The target is a GCN5-like N-acetyltransferase from Halobacteria: MPGEVFLRSERVTLRTVEPEDAELLQRARNDPDLREGLLFRSPSTRGEVEAFIEESVEGDDESQNLLICVSDEPIGAVDLFDIHRESATLAYWLLPDHHGDGYATEAVALVIDHAFDTLGLNHLVAWTIGYNGASQALLGRLGFSHEGTYREHVFRKGEHHDTEHYGILADEWTGSESILDGGSPD

The starting design is a 67-residue minibinder: SEEKRARNLGMYIATMMMFLAILQEAIEKTDPDDPKRKELEEDFEFMSIFAQFYIDKYQRMQEELNS

Folding the sequences together gives this model.
């Protein structure tokens, strides 16, 4: 069964991750090439993954882990997590074949509305690894401010990488309608 | 609560892993000489770095909850 539609715009729907998505997650967690590149310790059964997803959905009434869908096909994700006090981390990801059509901008704008208007947050942070012009442009269009560079913040495969950090305040957010009606797609 | 925050992070990791698997499959289906393959590989690498950072954080949170 498809996941529940949580938020929508004219072109995208944001749906919850459901136990039906567990097969893909199990495959990813047990994939030997992914495990070689990531520090996973042991395989997970489908039942363990399904229980994890169900527990996360049931126990989480404020965080959002949403698939970005176009015509019922998942093309990316947008997530709101690490919520405490009045702040949260926002992350998004879009498959490369779907870059440049404004879908990520639409999806992220809907989640920012939700974060500020429904969850009552005051502050959102986002960060990227190294220079990422597409993400920088999207965050700028949405009104994020660049707040700093953490030098050599992350390490992988023998290399250190800088991270770039952005923030937006609720008072700076003009609403998704202003982005969707008059803004450029990304 | 810390338990709720750990579950939130775990679900975020799950969604990243799903897209890493999709990217890996797309790379395997793309001709090695196709310039799109390099774009896919760069996205895979960036997402892998991001995923590892949060997997490490998640494991530390789980150790603290279980101690």
């Amino acid at each position: 069964m498809p996941g529940e539609v949580f938020l929508r715009s004219e072109r995208v729907t944001l749906r919850t991750v459901e136990p039906e998505d567990a097969e893909l997650l199990q495959r990813a967690r047990n994939d030997p090439d992914l495990r070689e590149g990531l520090l996973f310790r042991s395989p997970s059964t489908r039942g363990e993954v399904e229980a994890f997803i169900e527990e996360s959905v049931e126990g989480d009434d404020e965080s959002q882990n949403l698939l970005i869908c176009v015509s019922d096909e998942p093309i990316g994700a947008v997530d709101l997590f690490d919520i405490h006090r009045e702040s949260a981390t926002l992350a998004y990801w879009l498959l490369p074949d779907h870059h440049g059509d404004g879908y990520a901008t639409e999806a992220v704008a809907l989640v920012i509305d939700h974060a500020f208007d429904t969850l009552g947050l005051n502050h959102l942070v986002a960060w990227t690894i190294g220079y990422n012009g597409a993400s920088q442009a999207l965050l700028g269009r949405l009104g994020f401010s660049h707040e700093g560079t953490y030098r050599e913040h992350v390490f992988r495969k023998g290399e250190h990488h800088d991270t770039e950090h952005y923030g937006i305040l609720a008072d700076e957010w003009t609403g998704s309608e202003s982005i969707l009606d008059g803004g450029s797609p990304d | 609560s810390e338990e709720k925050r750990a579950r939130n992070l775990g679900m975020y990791i799950a969604t990243m892993m799903m897209f890493l698997a999709i990217l890996q499959e797309a790379i395997e289906k793309t001709d090695p000489d196709d310039p799109k393959r390099k774009e896919l590989e760069e996205d895979f690498e960036f997402m892998s770095i991001f995923a590892q950072f949060y997997i490490d954080k998640y494991q530390r949170m789980q150790e603290e909850l279980n101690s």

The binder's two helices lie against target strands bearing F81, W93 and W127, the loop around L38 and F40, and nearby helices. Charged target residues, including D82 and R156, accompany these hydrophobic surfaces. All structures and binding effects here are computed predictions, not laboratory measurements. Each step edits the binder, starting from the working design, meaning the best so far.

Does E45→G help or hurt?

Result: It hurts predicted binding greatly and is dropped. Binder E45, in helix 2, forms a salt bridge with target R156, whereas the glycine variant cannot be placed reliably on the target. Glycine may destabilize the helix as well as removing the charge pair.

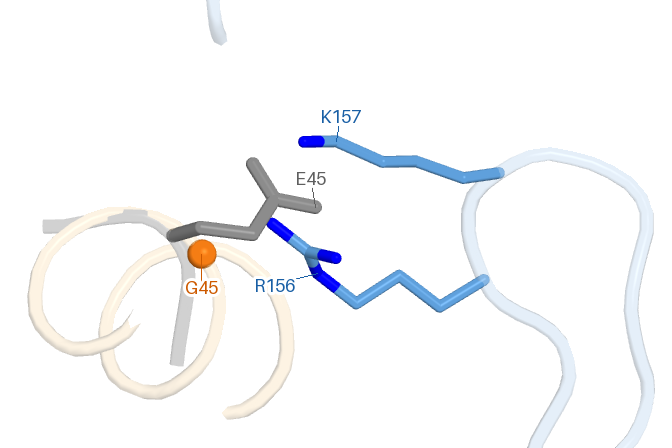
Binder edit E45→G beside target R156 and K157, with the old side chain gray, the new orange and target residues blue. These views use one predicted model apiece and draw its polar contacts as dashes; the discussion ignores those that don't recur across predictions.

Do N8→S, T15→M, F46→E and M47→I damage binding?

Result: They don't; predicted binding improves, and all four enter the working design. In helix 1, S8 hydrogen-bonds to the backbone of target D82, and M15 reaches target V17, N65 and L67, where threonine made only glancing contacts. In helix 2, E46 adds a hydrogen bond to target N132, while I47 stays against target W93. Longer reach and better polar pairing may both contribute, but no edit is isolated.

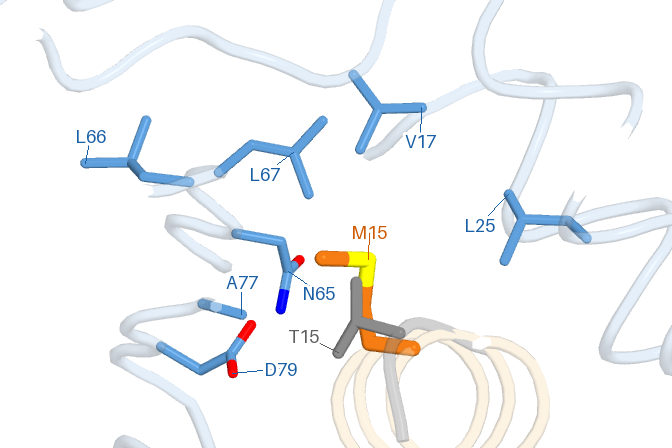
Binder edit T15→M among target V17, N65, L67 and A77.

Do F19→V, A21→E, Y54→W and D56→N improve or worsen binding?

Result: They worsen it in the prediction and are discarded. Binder V19 loses phenylalanine's contacts with target L67, G76 and A77, and E21 brings a like charge near target D31. Binder W54 retains aromatic packing but loses the hydrogen bond to target W127, while N56 gives up the salt bridge to target R41. The poorer polar matches plausibly add up.

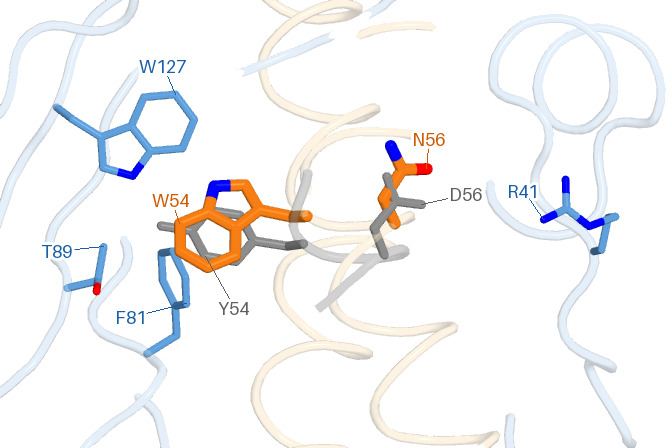
Binder edits Y54→W and D56→N with target R41, F81 and W127.

Is the variant with L20→M, E46→S, I47→Q and Y54→F predicted to bind more strongly?

Result: No, it appears to bind more weakly, so the working design stands. Binder M20 adds contact with target L34, but S46 loses the hydrogen bond to target N132, and polar Q47 only grazes target W93. Binder F54 still meets target F81 and W127 but lacks tyrosine's hydroxyl and its hydrogen bond. Any of these losses could matter.

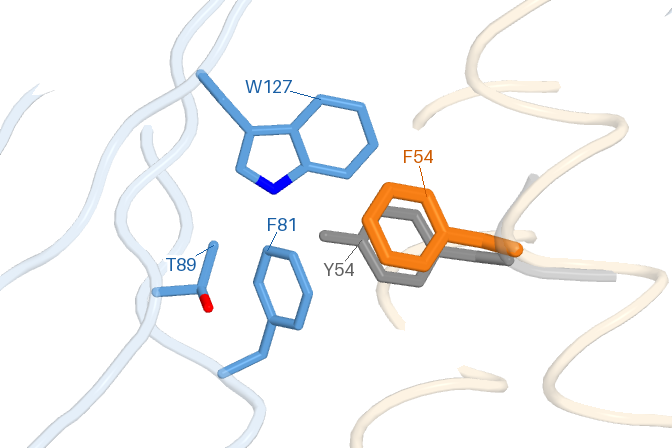
Binder edit Y54→F beside target F81, T89 and W127.

Do S8→I, F50→R and Y54→Q help or hurt?

Result: They hurt modelled binding severely, and none is kept. Before the edits, binder S8 hydrogen-bonds to target D82, while binder F50 and Y54 together cover target F81, W127 and I129. Afterward, no dependable arrangement emerges. Charged and polar side chains probably suit this hydrophobic patch poorly.

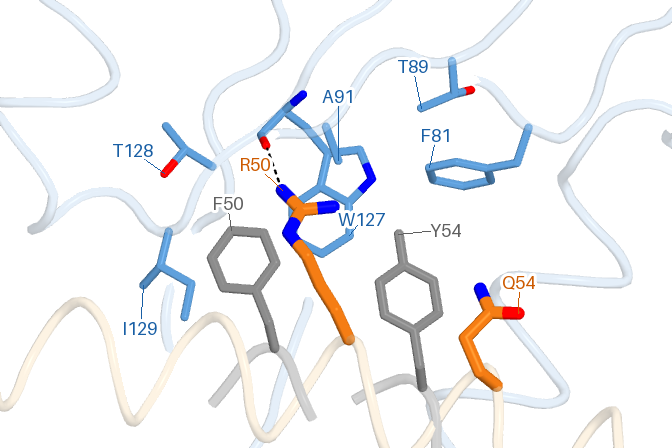
Binder edits F50→R and Y54→Q with target F81, W127 and I129.

Does F44→S damage binding?

Result: It doesn't; computed binding improves, and S44 is carried forward. This helix 2 position gives up its contact with target L34 and finds no lasting replacement. Elsewhere, binder M11 and A14 gain packing against target I53 and V49, respectively. Removing the bulky ring may let helix 1 settle better.

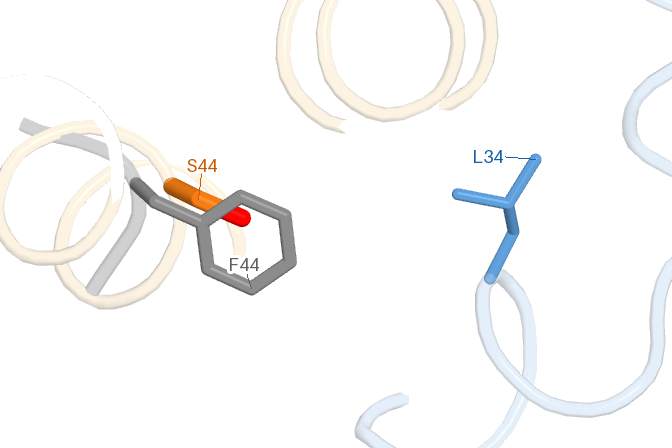
Binder edit F44→S near target L34.

Does E28→P improve or worsen binding?

Result: It worsens predicted binding, so E28 stays. The edit removes a like-charge encounter with target D31, but contacts shift along helix 1: some form, while binder R7 and M11 leave target F52. Proline lacks the backbone hydrogen that helices rely on, and distortion may outweigh the relief from repulsion.

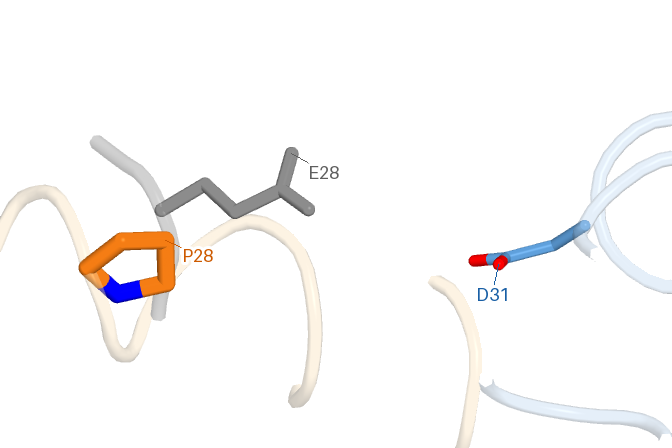
Binder edit E28→P near target D31.

Is the variant with L9→I, M16→L and Q52→N predicted to bind more strongly?

Result: Yes, it appears to, and it becomes the working design. Binder I9 keeps its contacts with target F81 and D82. Binder L16 rests against target W93, whereas methionine only brushed target D79. In helix 2, the shorter N52 hydrogen-bonds to the backbone of target G37 as well as L39. The gain could come from the added packing, the better fit to this loop, or both.

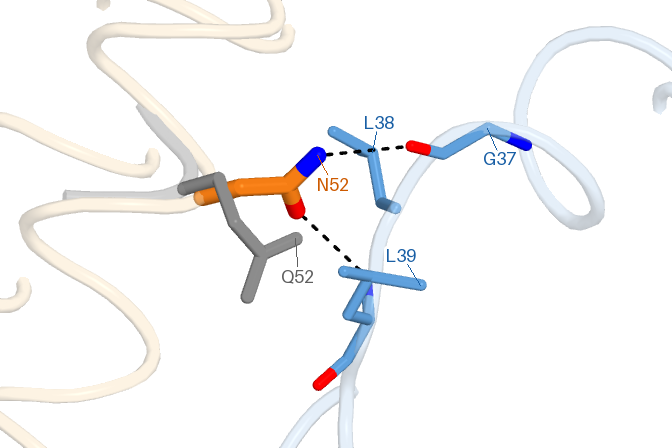
Binder edit Q52→N beside target G37, L38 and L39.

Do F19→L, E45→K, I47→V and N52→G help or hurt?

Result: They hurt expected binding and are set aside. Binder L19 and V47 both touch target W93. However, the charge reversal at binder position 45 removes salt bridges to target R156 and K157, and G52 forfeits the hydrogen bonds to target G37 and L39. These polar losses are plausible causes.

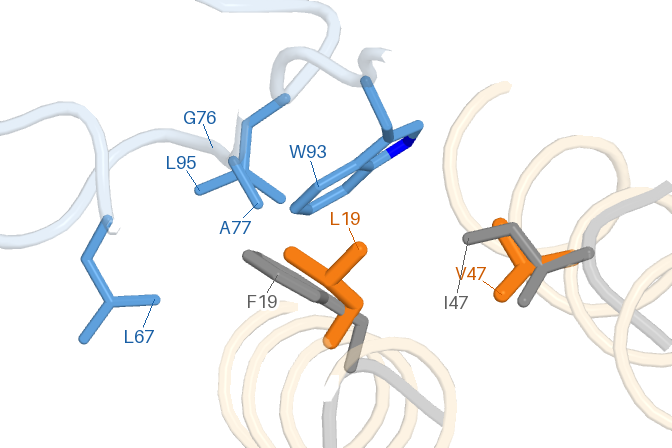
Binder edits F19→L and I47→V with target L67, A77 and W93.

Do M11→G, Y12→F, Y58→Q and Q59→N damage binding?

Result: They do; predicted binding suffers, and the working design is unchanged. Binder F12 preserves tyrosine's packing, but G11 has no side chain to lay against target F52 and I53. Binder Q58 loses contact with target T45, E48 and V49, and N59 loses the hydrogen bond to the backbone of target R41. The smaller residues seem to leave this region poorly covered.

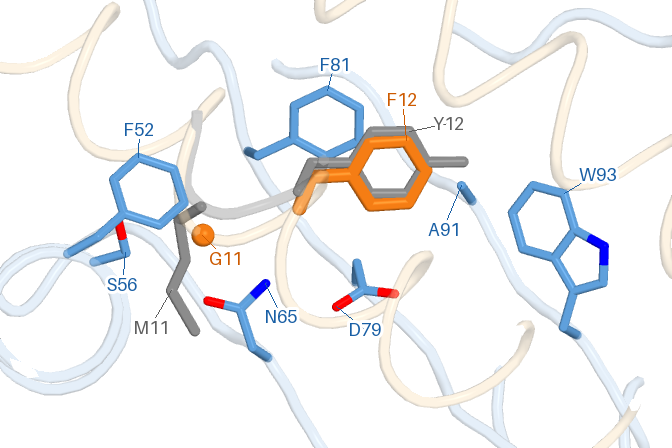
Binder edits Y12→F and M11→G with target F52, S56, D79 and F81.

Do R5→Y, Y12→T and K57→L improve or worsen binding?

Result: They worsen modelled binding sharply and are dropped. Binder R5 and K57, one on each helix, both form salt bridges with target D82, which their neutral replacements cannot do. Binder T12 hydrogen-bonds to target D79 but surrenders the ring's packing on target F81 and A91. Lost charge pairing and lost packing may share responsibility.

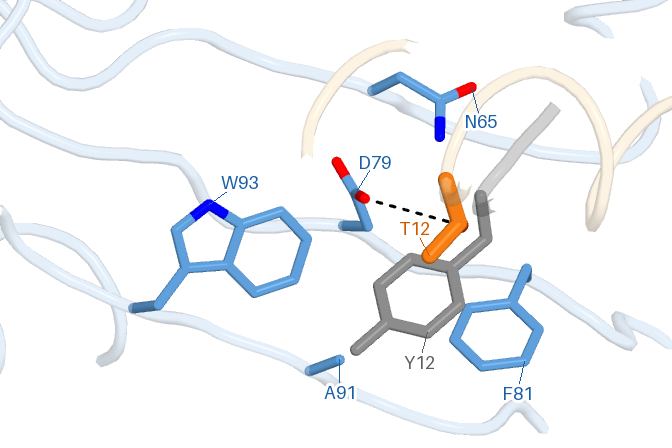
Binder edit Y12→T among target D79, F81, A91 and W93.

Is the variant with F50→D, D56→N and Q59→K predicted to bind more strongly?

Result: No, it appears to bind more weakly and is not adopted. Binder D50 puts a charge against target W93 and W127 and no longer reaches target I129. Binder N56 and K59 both let go of target R41, whose positive charge probably suits the original acid and amide better.

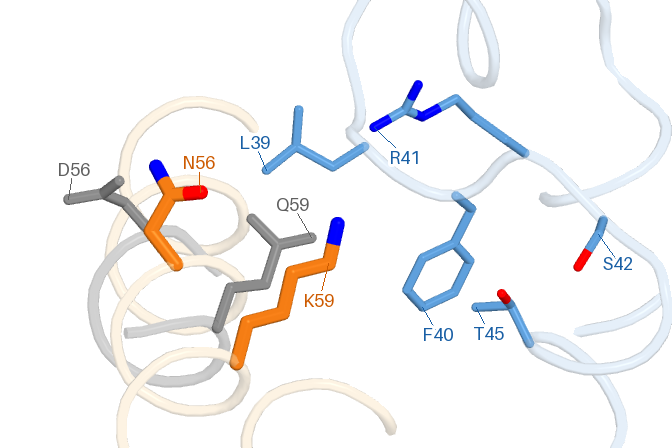
Binder edits Q59→K and D56→N with target L39, F40, R41 and T45.

Do I9→L, L20→I, F53→A and K57→N help or hurt?

Result: They hurt predicted binding greatly, and none survives. No trustworthy complex emerges, so only the old contacts offer clues. Binder F53 lies against target W127 and H153, and binder K57 pairs with target D82. Removing that ring and charge seems more disruptive than exchanging leucine and isoleucine, though the effects cannot be separated.

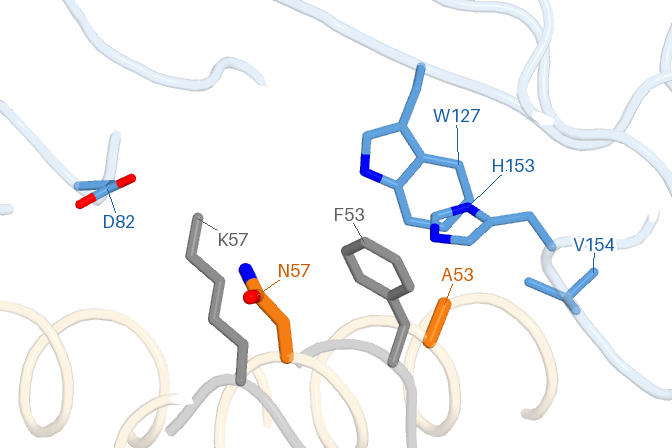
Binder edits F53→A and K57→N with target D82, W127 and H153.

Do M11→Y, A14→Q and F19→G damage binding?

Result: They don't; computed binding is about the same, and the working design stays as it is. Binder Y11 shifts to target V57 and G59, Q14 moves to target L25, and G19 abandons target L67, G76 and A77. Either this part of helix 1 is tolerant, or gains offset losses.

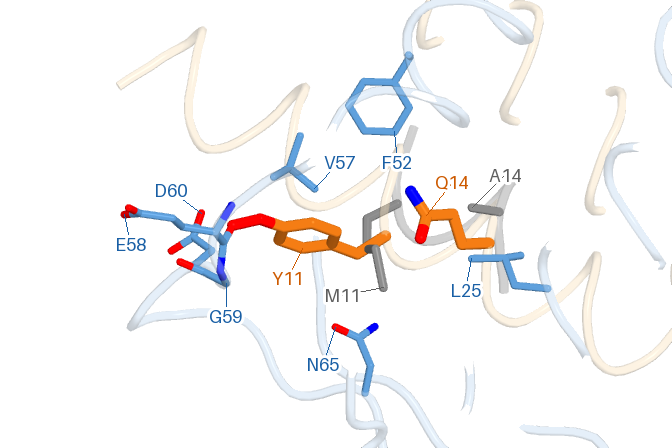
Binder edits M11→Y and A14→Q with target L25, F52, V57 and G59.

Does Y54→L improve or worsen binding?

Result: It worsens predicted binding by a wide margin, so Y54 stays. Leucine still touches target F81 but loses both the packing and the hydrogen bond with target W127. Binder R5 and S8 also lose hydrogen bonds, to target H84 and D82. This lone edit suggests that tyrosine's ring and hydroxyl help seat both helices.

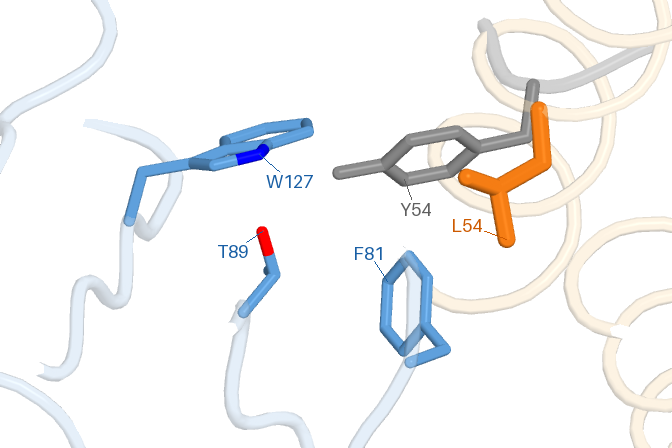
Binder edit Y54→L beside target F81, T89 and W127.

The best design overall is the last working design: SEEKRARSIGMYIAMLMMFLAILQEAIEKTDPDDPKRKELEEDSEEISIFANFYIDKYQRMQEELNS

It carries N8→S, L9→I, T15→M, M16→L, F44→S, F46→E, M47→I and Q52→N. It is predicted to bind far better than the start, with a confidently modelled interface.

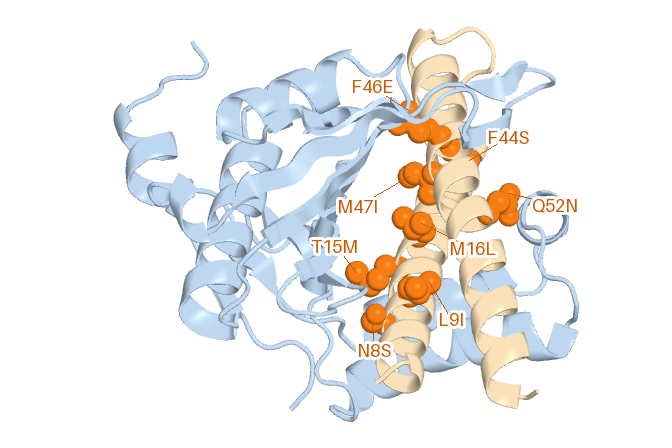
The whole final complex, with the target pale blue, the binder pale orange and side chains that differ from the start as orange spheres.

What does this target want from a binder?

Single edits show that the predictions favor tyrosine at binder position 54 against target F81 and W127, glutamate at 45 facing target R156, and serine over phenylalanine at 44.

Grouped edits point less firmly to aromatic rings at binder positions 12, 50 and 53, and hydrophobic side chains at 15, 16 and 47. They also favor positive charges at 5 and 57 for target D82, aspartate at 56 for target R41, and hydrogen-bonding side chains of suitable length: binder S8, E46, N52 and Q59.

The predictions disfavor glycine at 45, proline at 28, and combinations that strip away salt bridges or put charges on the aromatic patch around target W127.